# Fitting a minibinder to a TIGR02646 family protein

The surface this binder covers, on a TIGR02646 family protein from Flavobacteriales, combines helices and loops, with nonpolar side chains set among charged ones. A 63-residue minibinder lays two helices and a loop across it.

Target: MRQIINRAEPMSFVFWLKKNKNKEWSDFSGSFAYHELREYMITIQEKMCCYCEISLNTNKEAHLEHLKSRHNYPIERFNFDNIYASCQFNDSCGHFKGHANYNKMVLPDSVCDQRFTYTNNGLIIPSVSGDTAAINTIESLNLNCKRLKNARQDIIRIIEDINDTALVDEYLMNCVEWVNGFYTVIEYAKVEG

Starting binder: MKYKGYTIKEFNEKQIEFIKKQFEKIKKILEVFLERGAINEEQFKKLLEKYEKRKEEWIKEYQ

Predicted structure:
């Protein structure tokens, strides 16, 4: 999970909330303001899913994900600090998490990348053995599903096959423009390559 | 049969779509490395073939 920094609540969302007091999430999700917020979230997340880091090339490839689910935490539904962009796959991430217990997980914050590392075969694991929050995150988001493990393994192998650290650094600097995703996987592969 | 709101067919199609998109990203990585001189045309061709075969093997799991 890549760190997400410089999160600022966009004024368009603030204005929508002021004009639409006592509205439900379904009123928001049907509005143009939803599409604006989703596009903003994708942009500040550098076009990556907040959990698995797969690339998000179009707005429809993401949904607005609640860290604290609307089912269990209805009062948090419009809290900007509770809203992220997550991919649309049902075998991982926000759609797999559902109503899972949020307070036992690692949040997609400014230091979350320090909590996870990888194996050379593409598994995501806790950086520190016995980190129960990191373990719970991997399990609740199904981050070692076949699709994600295989995708990470291929990225690690290609970086090792090329074995050019300076060029990998240039690649990381251009990650958003090249829309490749898997930023922390590429960082791992550079160090272990 | 359904998986998280999808039929097995719909789930498999979405997996295959991801695999194809992932290969296109791998190809783009190889093209950048070729352009920058980190690999030559022979290495590019061999690596591209390797990961294309990997894509094909992966897709078979969902067909």
């Amino acid at each position: 999970m890549r760190q997400i920094i410089n999160r600022a609540e966009p004024m368009s969302f603030v204005f929508w909330l002021k004009k639409n007091k006592n509205k439900e999430w379904s009123d928001f999700s049907g509005s143009f303001a939803y599409h604006e917020l989703r596009e903003y979230m994708i942009t500040i997340q550098e076009k990556m899913c907040c959990y698995c880091e797969i690339s998000l090339n179009t707005n429809k490839e993401a949904h607005l994900e609640h860290l604290k689910s609307r089912h269990n935490y209805p009062i948090e539904r419009f809290n900007f600090d509770n809203i992220y962009a997550s991919c649309q796959f049902n075998d991982s991430c926000g759609h797999f998490k559902g109503h899972a217990n949020y307070n036992k997980m690692v949040l997609p914050d400014s230091v979350c990348d320090q909590r996870f590392t990888y194996t050379n075969n593409g598994l995501i694991i806790p950086s520190v053995s016995g980190d129960t929050a990191a373990i719970n995150t991997i399990e609740s988001l199904n981050l070692n599903c076949k699709r994600l493990k295989n995708a990470r393994q291929d990225i690690i192998r290609i970086i090792e096959d090329i074995n050019d650290t300076a060029l990998v650094d240039e690649y990381l600097m251009n990650c958003v423009e090249w829309v490749n995703g898997f930023y922390t996987v590429i960082e791992y592969a550079k160090v272990e390559g | 049969m359904k998986y998280k709101g999808y039929t097995i067919k719909e789930f498999n199609e979405k997996q295959i779509e991801f695999i194809k998109k992932q290969f296109e990203k791998i190809k783009k990585i190889l093209e950048v490395f070729l352009e920058r001189g980190a690999i030559n045309e022979e290495q590019f061709k061999k690596l591209l073939e390797k990961y294309e075969k990997r894509k094909e093997e992966w897709i078979k799991e969902y067909q």

All structures and effects on binding here are a model's predictions, not measurements. Each candidate edits the running best and is compared with it.

## 1. Y6L+K25N

Problem: What follows from shrinking a loop tyrosine and removing a charge from the binder's first helix?

Solution: Predicted affinity rises, making this the running best. Leu6 still touches target Asn90. Asn25 keeps the hydrogen bond to target Ser55 and also meets Asn180, while binder Lys21 gains hydrogen bonds to Ser55. A short amide may suit these polar loops, though neither edit is isolated.

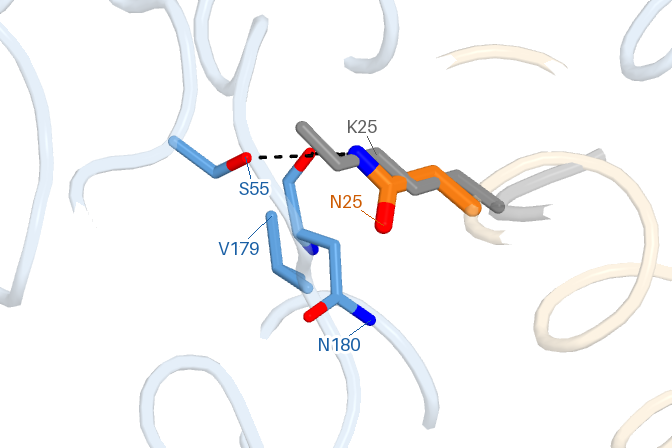
K25N near target Ser55 and Asn180, with the old side chain gray, the new one orange and target residues blue. Only one of the repeated predictions is pictured each time, with dashes for its possible hydrogen bonds; some don't hold up in repeat predictions, and the text doesn't count them.

## 2. L6Q+Q15Y+Y51K

Problem: Does lysine suit the second helix, alongside two other polar replacements?

Solution: Computed binding goes down. Gln6 adds a hydrogen bond to target Asn90, and Tyr15 keeps one to Asp91. Lys51 pairs with target Asp154, but binder Lys50 loses its salt bridge to Asp161, perhaps offsetting that gain.

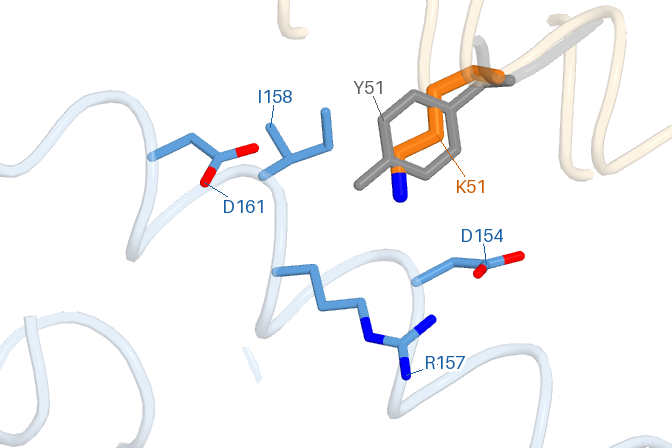
Y51K beside target Asp154, Arg157, Ile158 and Asp161.

## 3. F18R+Q22E+R36N

Problem: What happens when charges are rearranged along the first helix?

Solution: This is expected to be a far weaker binder, and its pose changes. Phe18 lay against target Ile54, Phe89, Arg147 and Ala151; Arg18 finds no lasting partner. Glu22 and Asn36 land elsewhere, and the salt bridge to target Glu170 disappears. Charge plausibly fits Phe18's largely nonpolar site poorly.

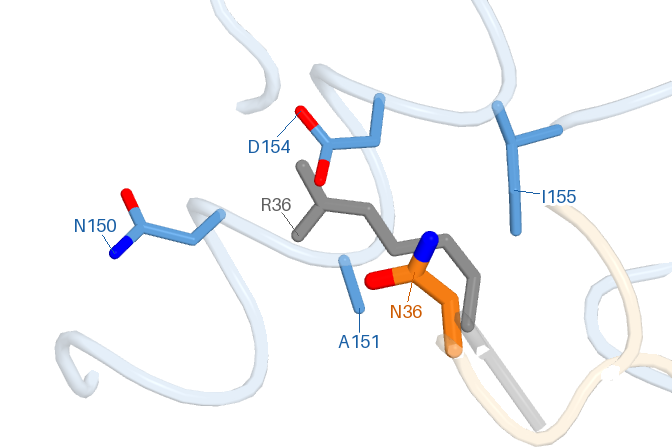
R36N near target Ala151 and Ile155, with the old binder laid onto the new pose.

## 4. I26T+Y51R

Problem: How do threonine in the first helix and arginine in the second fare?

Solution: The candidate ranks lower. Both still touch target Ile158, and Arg51 forms a salt bridge with Asp154. However, threonine offers less nonpolar surface, and target Arg157 may disfavor another positive charge nearby.

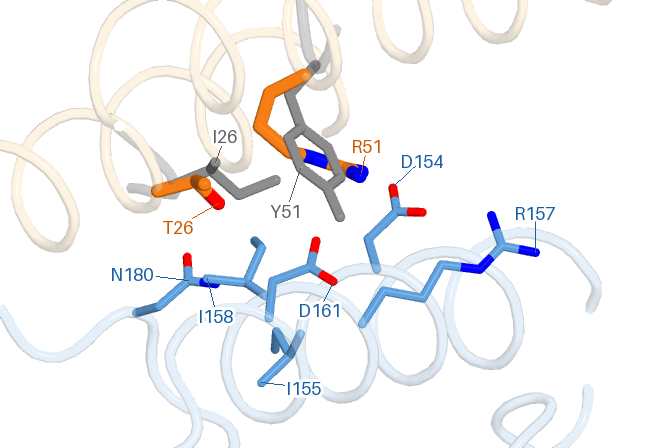
I26T+Y51R near target Asp154, Arg157 and Ile158.

## 5. L6H+Y51W+E61Y

Problem: What do three new aromatic rings do?

Solution: Predicted affinity falls. His6 hydrogen-bonds to target Asn90, and Trp51 keeps tyrosine's contacts with Asp154 and Ile158. Tyr61 touches target Lys146 without the former salt bridge, and binder Lys14 loses its hydrogen bond to the target's Gln88 backbone. The cause remains unclear.

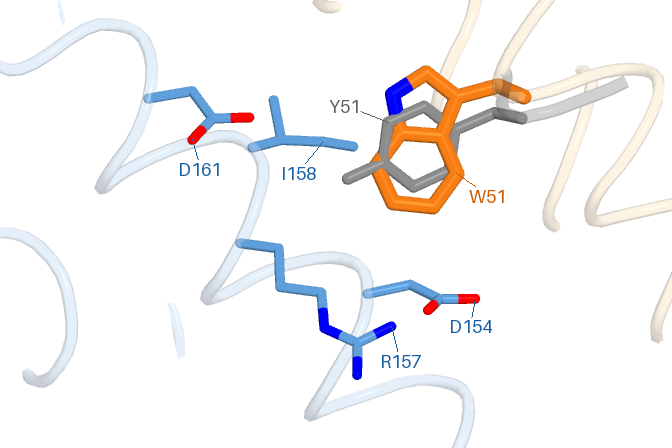
Y51W beside target Asp154 and Ile158.

## 6. K28R+F33I+Y51E

Problem: How does an acid at position 51 combine with two first-helix edits?

Solution: Computed binding holds about level, so the running best stays. Glu51 pairs with target Arg157, and Arg28 hydrogen-bonds to Asn180. The smaller Ile33 keeps target Ile162 and Leu167 but loses Ile159 and Tyr171. Gains and losses may cancel.

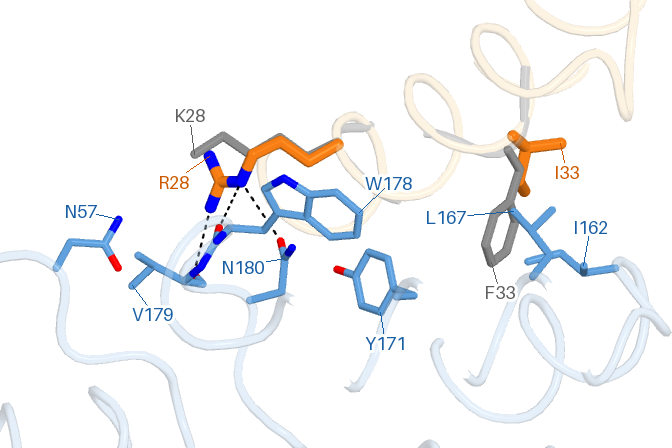
K28R+F33I near target Ile162, Leu167, Tyr171 and Asn180.

## 7. K4F+V32F+W58H

Problem: What comes of adding two phenylalanines and shrinking a tryptophan?

Solution: The combination is computed to be favorable and becomes the running best. Lys4 only grazed target Asn90; Phe4 covers Asn90, Asp91 and Phe96, taking over from binder Tyr3. Phe32 adds target Glu170 to valine's contacts with Tyr171 and Trp178. His58 gives up target Arg147 and Ala151 but hydrogen-bonds to Asp154. Both ring packing and the polar bond could contribute.

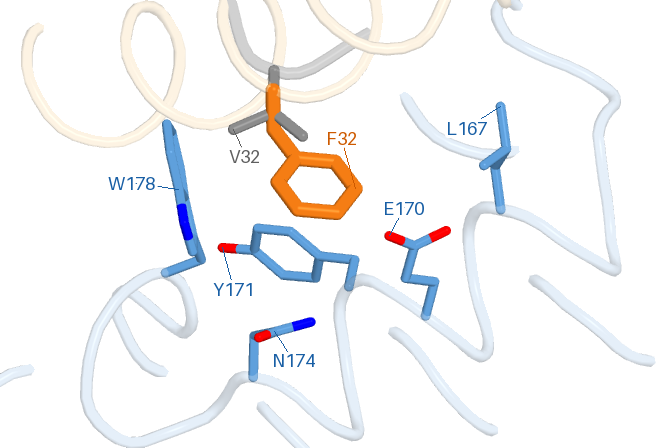
V32F beside target Glu170, Tyr171 and Trp178.

## 8. F4Y+K28R+I29L

Problem: Do three conservative swaps matter?

Solution: Predicted affinity barely moves. Tyr4 keeps phenylalanine's partners, and Leu29, like isoleucine, rests on target Tyr171. Arg28 reaches target Trp178 and hydrogen-bonds to the Glu177 backbone, without evident benefit. The edits are not kept.

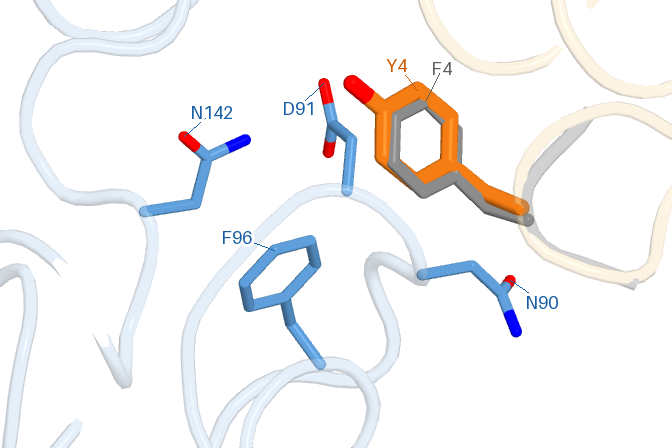
F4Y beside target Asn90, Asp91 and Phe96.

## 9. L6N+E35Q+E61Q

Problem: What if amides replace a leucine and two of the binder's acids?

Solution: The candidate ranks about the same and is set aside. Asn6 only brushes target Asn90, Gln35 settles against Trp178, and Gln61 loses the salt bridge to Lys146. That ion pair looks dispensable here.

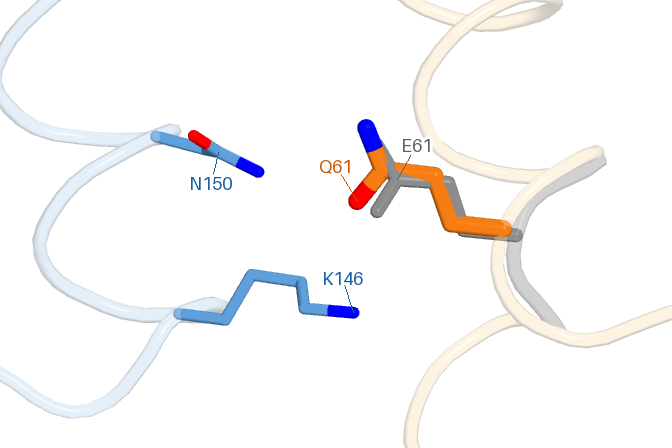
E61Q near target Lys146 and Asn150.

## 10. F4H+F18L+F32L

Problem: How does the binder respond to replacing three phenylalanines?

Solution: Computed binding goes down sharply. Leu18 retains only target Phe89, losing Ile54, Arg147, Ala151 and Phe182. Leu32 loses target Glu170, while His4 loses Asp91 but hydrogen-bonds to the Asn90 backbone. The extensive loss at position 18 is the likeliest cause.

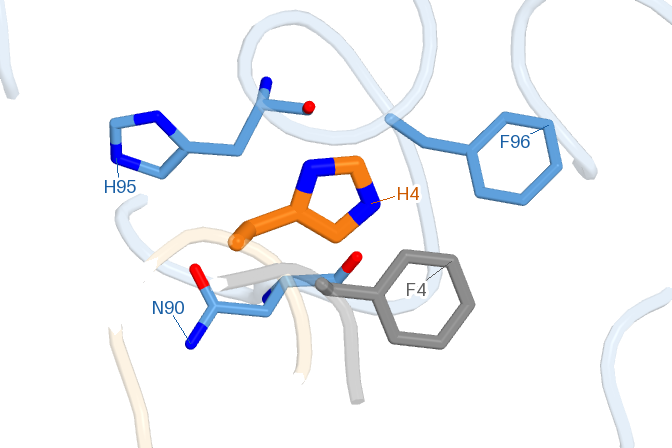
F4H near target Asn90 and Phe96, with the old binder laid onto the new pose.

## 11. F11Q+L30K+L47F

Problem: What if the first helix gets more polar while the second gains a ring?

Solution: A much weaker binder is expected. Gln11 loses phenylalanine's contact with target Asp91, and binder Phe4 and Leu6 shed contacts in the same region. Lys30 and Phe47 both meet target Ile158. Loosened loop packing, or a charge against that nonpolar side chain, could be responsible.

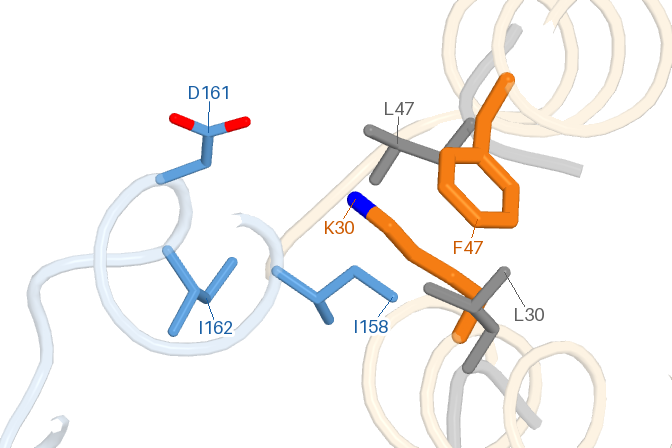
L30K+L47F near target Ile158, Asp161 and Ile162.

## 12. Q15N+Y51W

Problem: How does a shorter amide pair with a larger ring?

Solution: Predicted affinity is essentially unchanged, and neither edit is kept. Asn15 loses the hydrogen bond to target Asp91. Trp51 still covers target Asp154, Arg157 and Ile158, but lacks the hydrogen bonds tyrosine makes to Asp161 and the Ile158 backbone in the running best. These bonds appear optional.

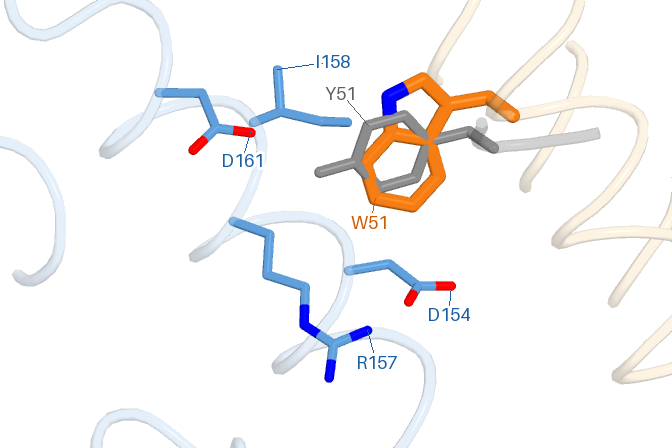
Y51W against target Asp154, Arg157 and Ile158.

## 13. K21R+E35Y

Problem: What do bulkier side chains do on the first helix?

Solution: The edits are computed to be neutral and are dropped. Like lysine, Arg21 pairs with target Glu61 and hydrogen-bonds to the Ser55 backbone, though it loses the serine side chain. Tyr35 finds no stable partner.

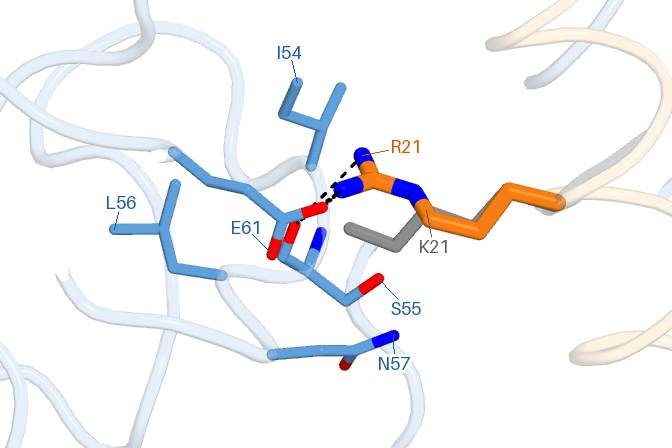
K21R beside target Ser55 and Glu61.

## 14. F4R+F18M+E35Q

Problem: What happens when flexible chains replace two rings and an acid is neutralized?

Solution: This candidate ranks lower. Met18 keeps target Ile54, Phe89 and Arg147 but misses Ala151 and Phe182. Arg4 loses target Asp91, and Gln35 touches Trp178. Methionine may fill the site less fully than phenylalanine, though Arg4 could share the blame.

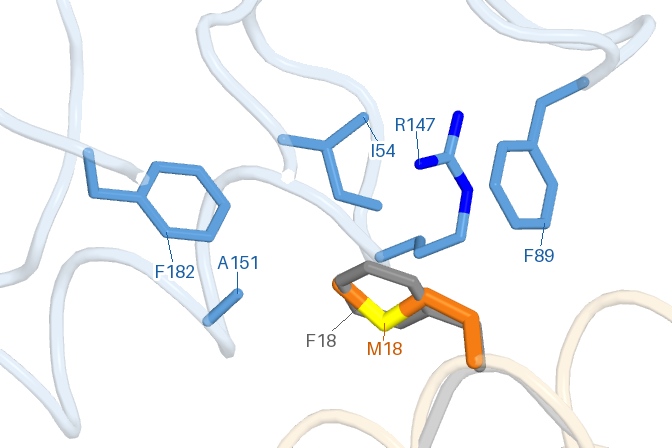
F18M among target Ile54, Phe89, Arg147, Ala151 and Phe182.

## 15. L6T+F32V+E35M

Problem: What if position 32 returns to valine, with methionine nearby and threonine in the loop?

Solution: Computed binding stays about the same. Val32 keeps target Tyr171 and Trp178 but loses Glu170, Met35 leans on Trp178, and Thr6 scarcely reaches Asn90. Phe32 seems replaceable, unless methionine compensates. The running best stands.

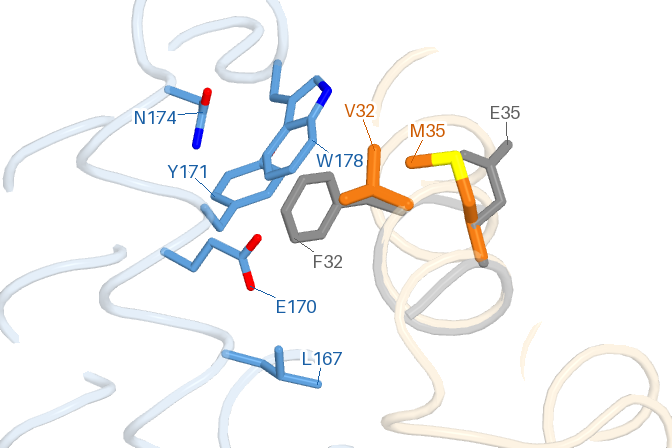
F32V+E35M near target Glu170, Tyr171 and Trp178.

## What this target wants

Candidate 7 is the overall best. It carries K4F+Y6L+K25N+V32F+W58H and is expected to be a far stronger binder than the start, with a confidently modelled interface.

Final binder: MKYFGLTIKEFNEKQIEFIKKQFENIKKILEFFLERGAINEEQFKKLLEKYEKRKEEHIKEYQ

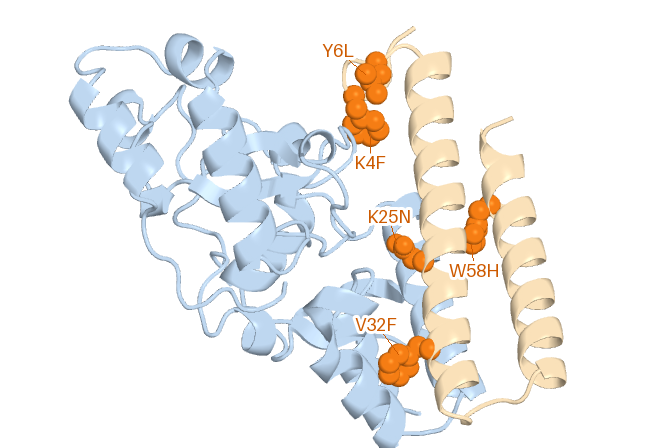
The whole final complex, with the target pale blue, the binder pale orange and side chains that differ from the start as orange spheres.

The predictions favor phenylalanine at binder position 18, against target Ile54, Phe89, Ala151 and Phe182. Every candidate replacing it ranks lower, although always with other edits. They also favor phenylalanine or tyrosine at binder position 4, against target Phe96, and retaining Phe11 beside target Asp91.

Nonpolar side chains at binder positions 26, 29, 32 and 33 cover the target's Ile158, Ile162, Leu167, Tyr171 and Trp178, with some latitude in size. The favored polar contacts come from binder Asn25 and a basic residue at 21, both by target Ser55, and from His58 by target Asp154. Binder position 51 can accept tyrosine, tryptophan or glutamate, while 6, 35 and 61 look permissive.

The predictions argue against replacing Phe18, adding positive charge at binder positions 30 or 51 near target Ile158, and assuming that a new salt bridge makes a better design.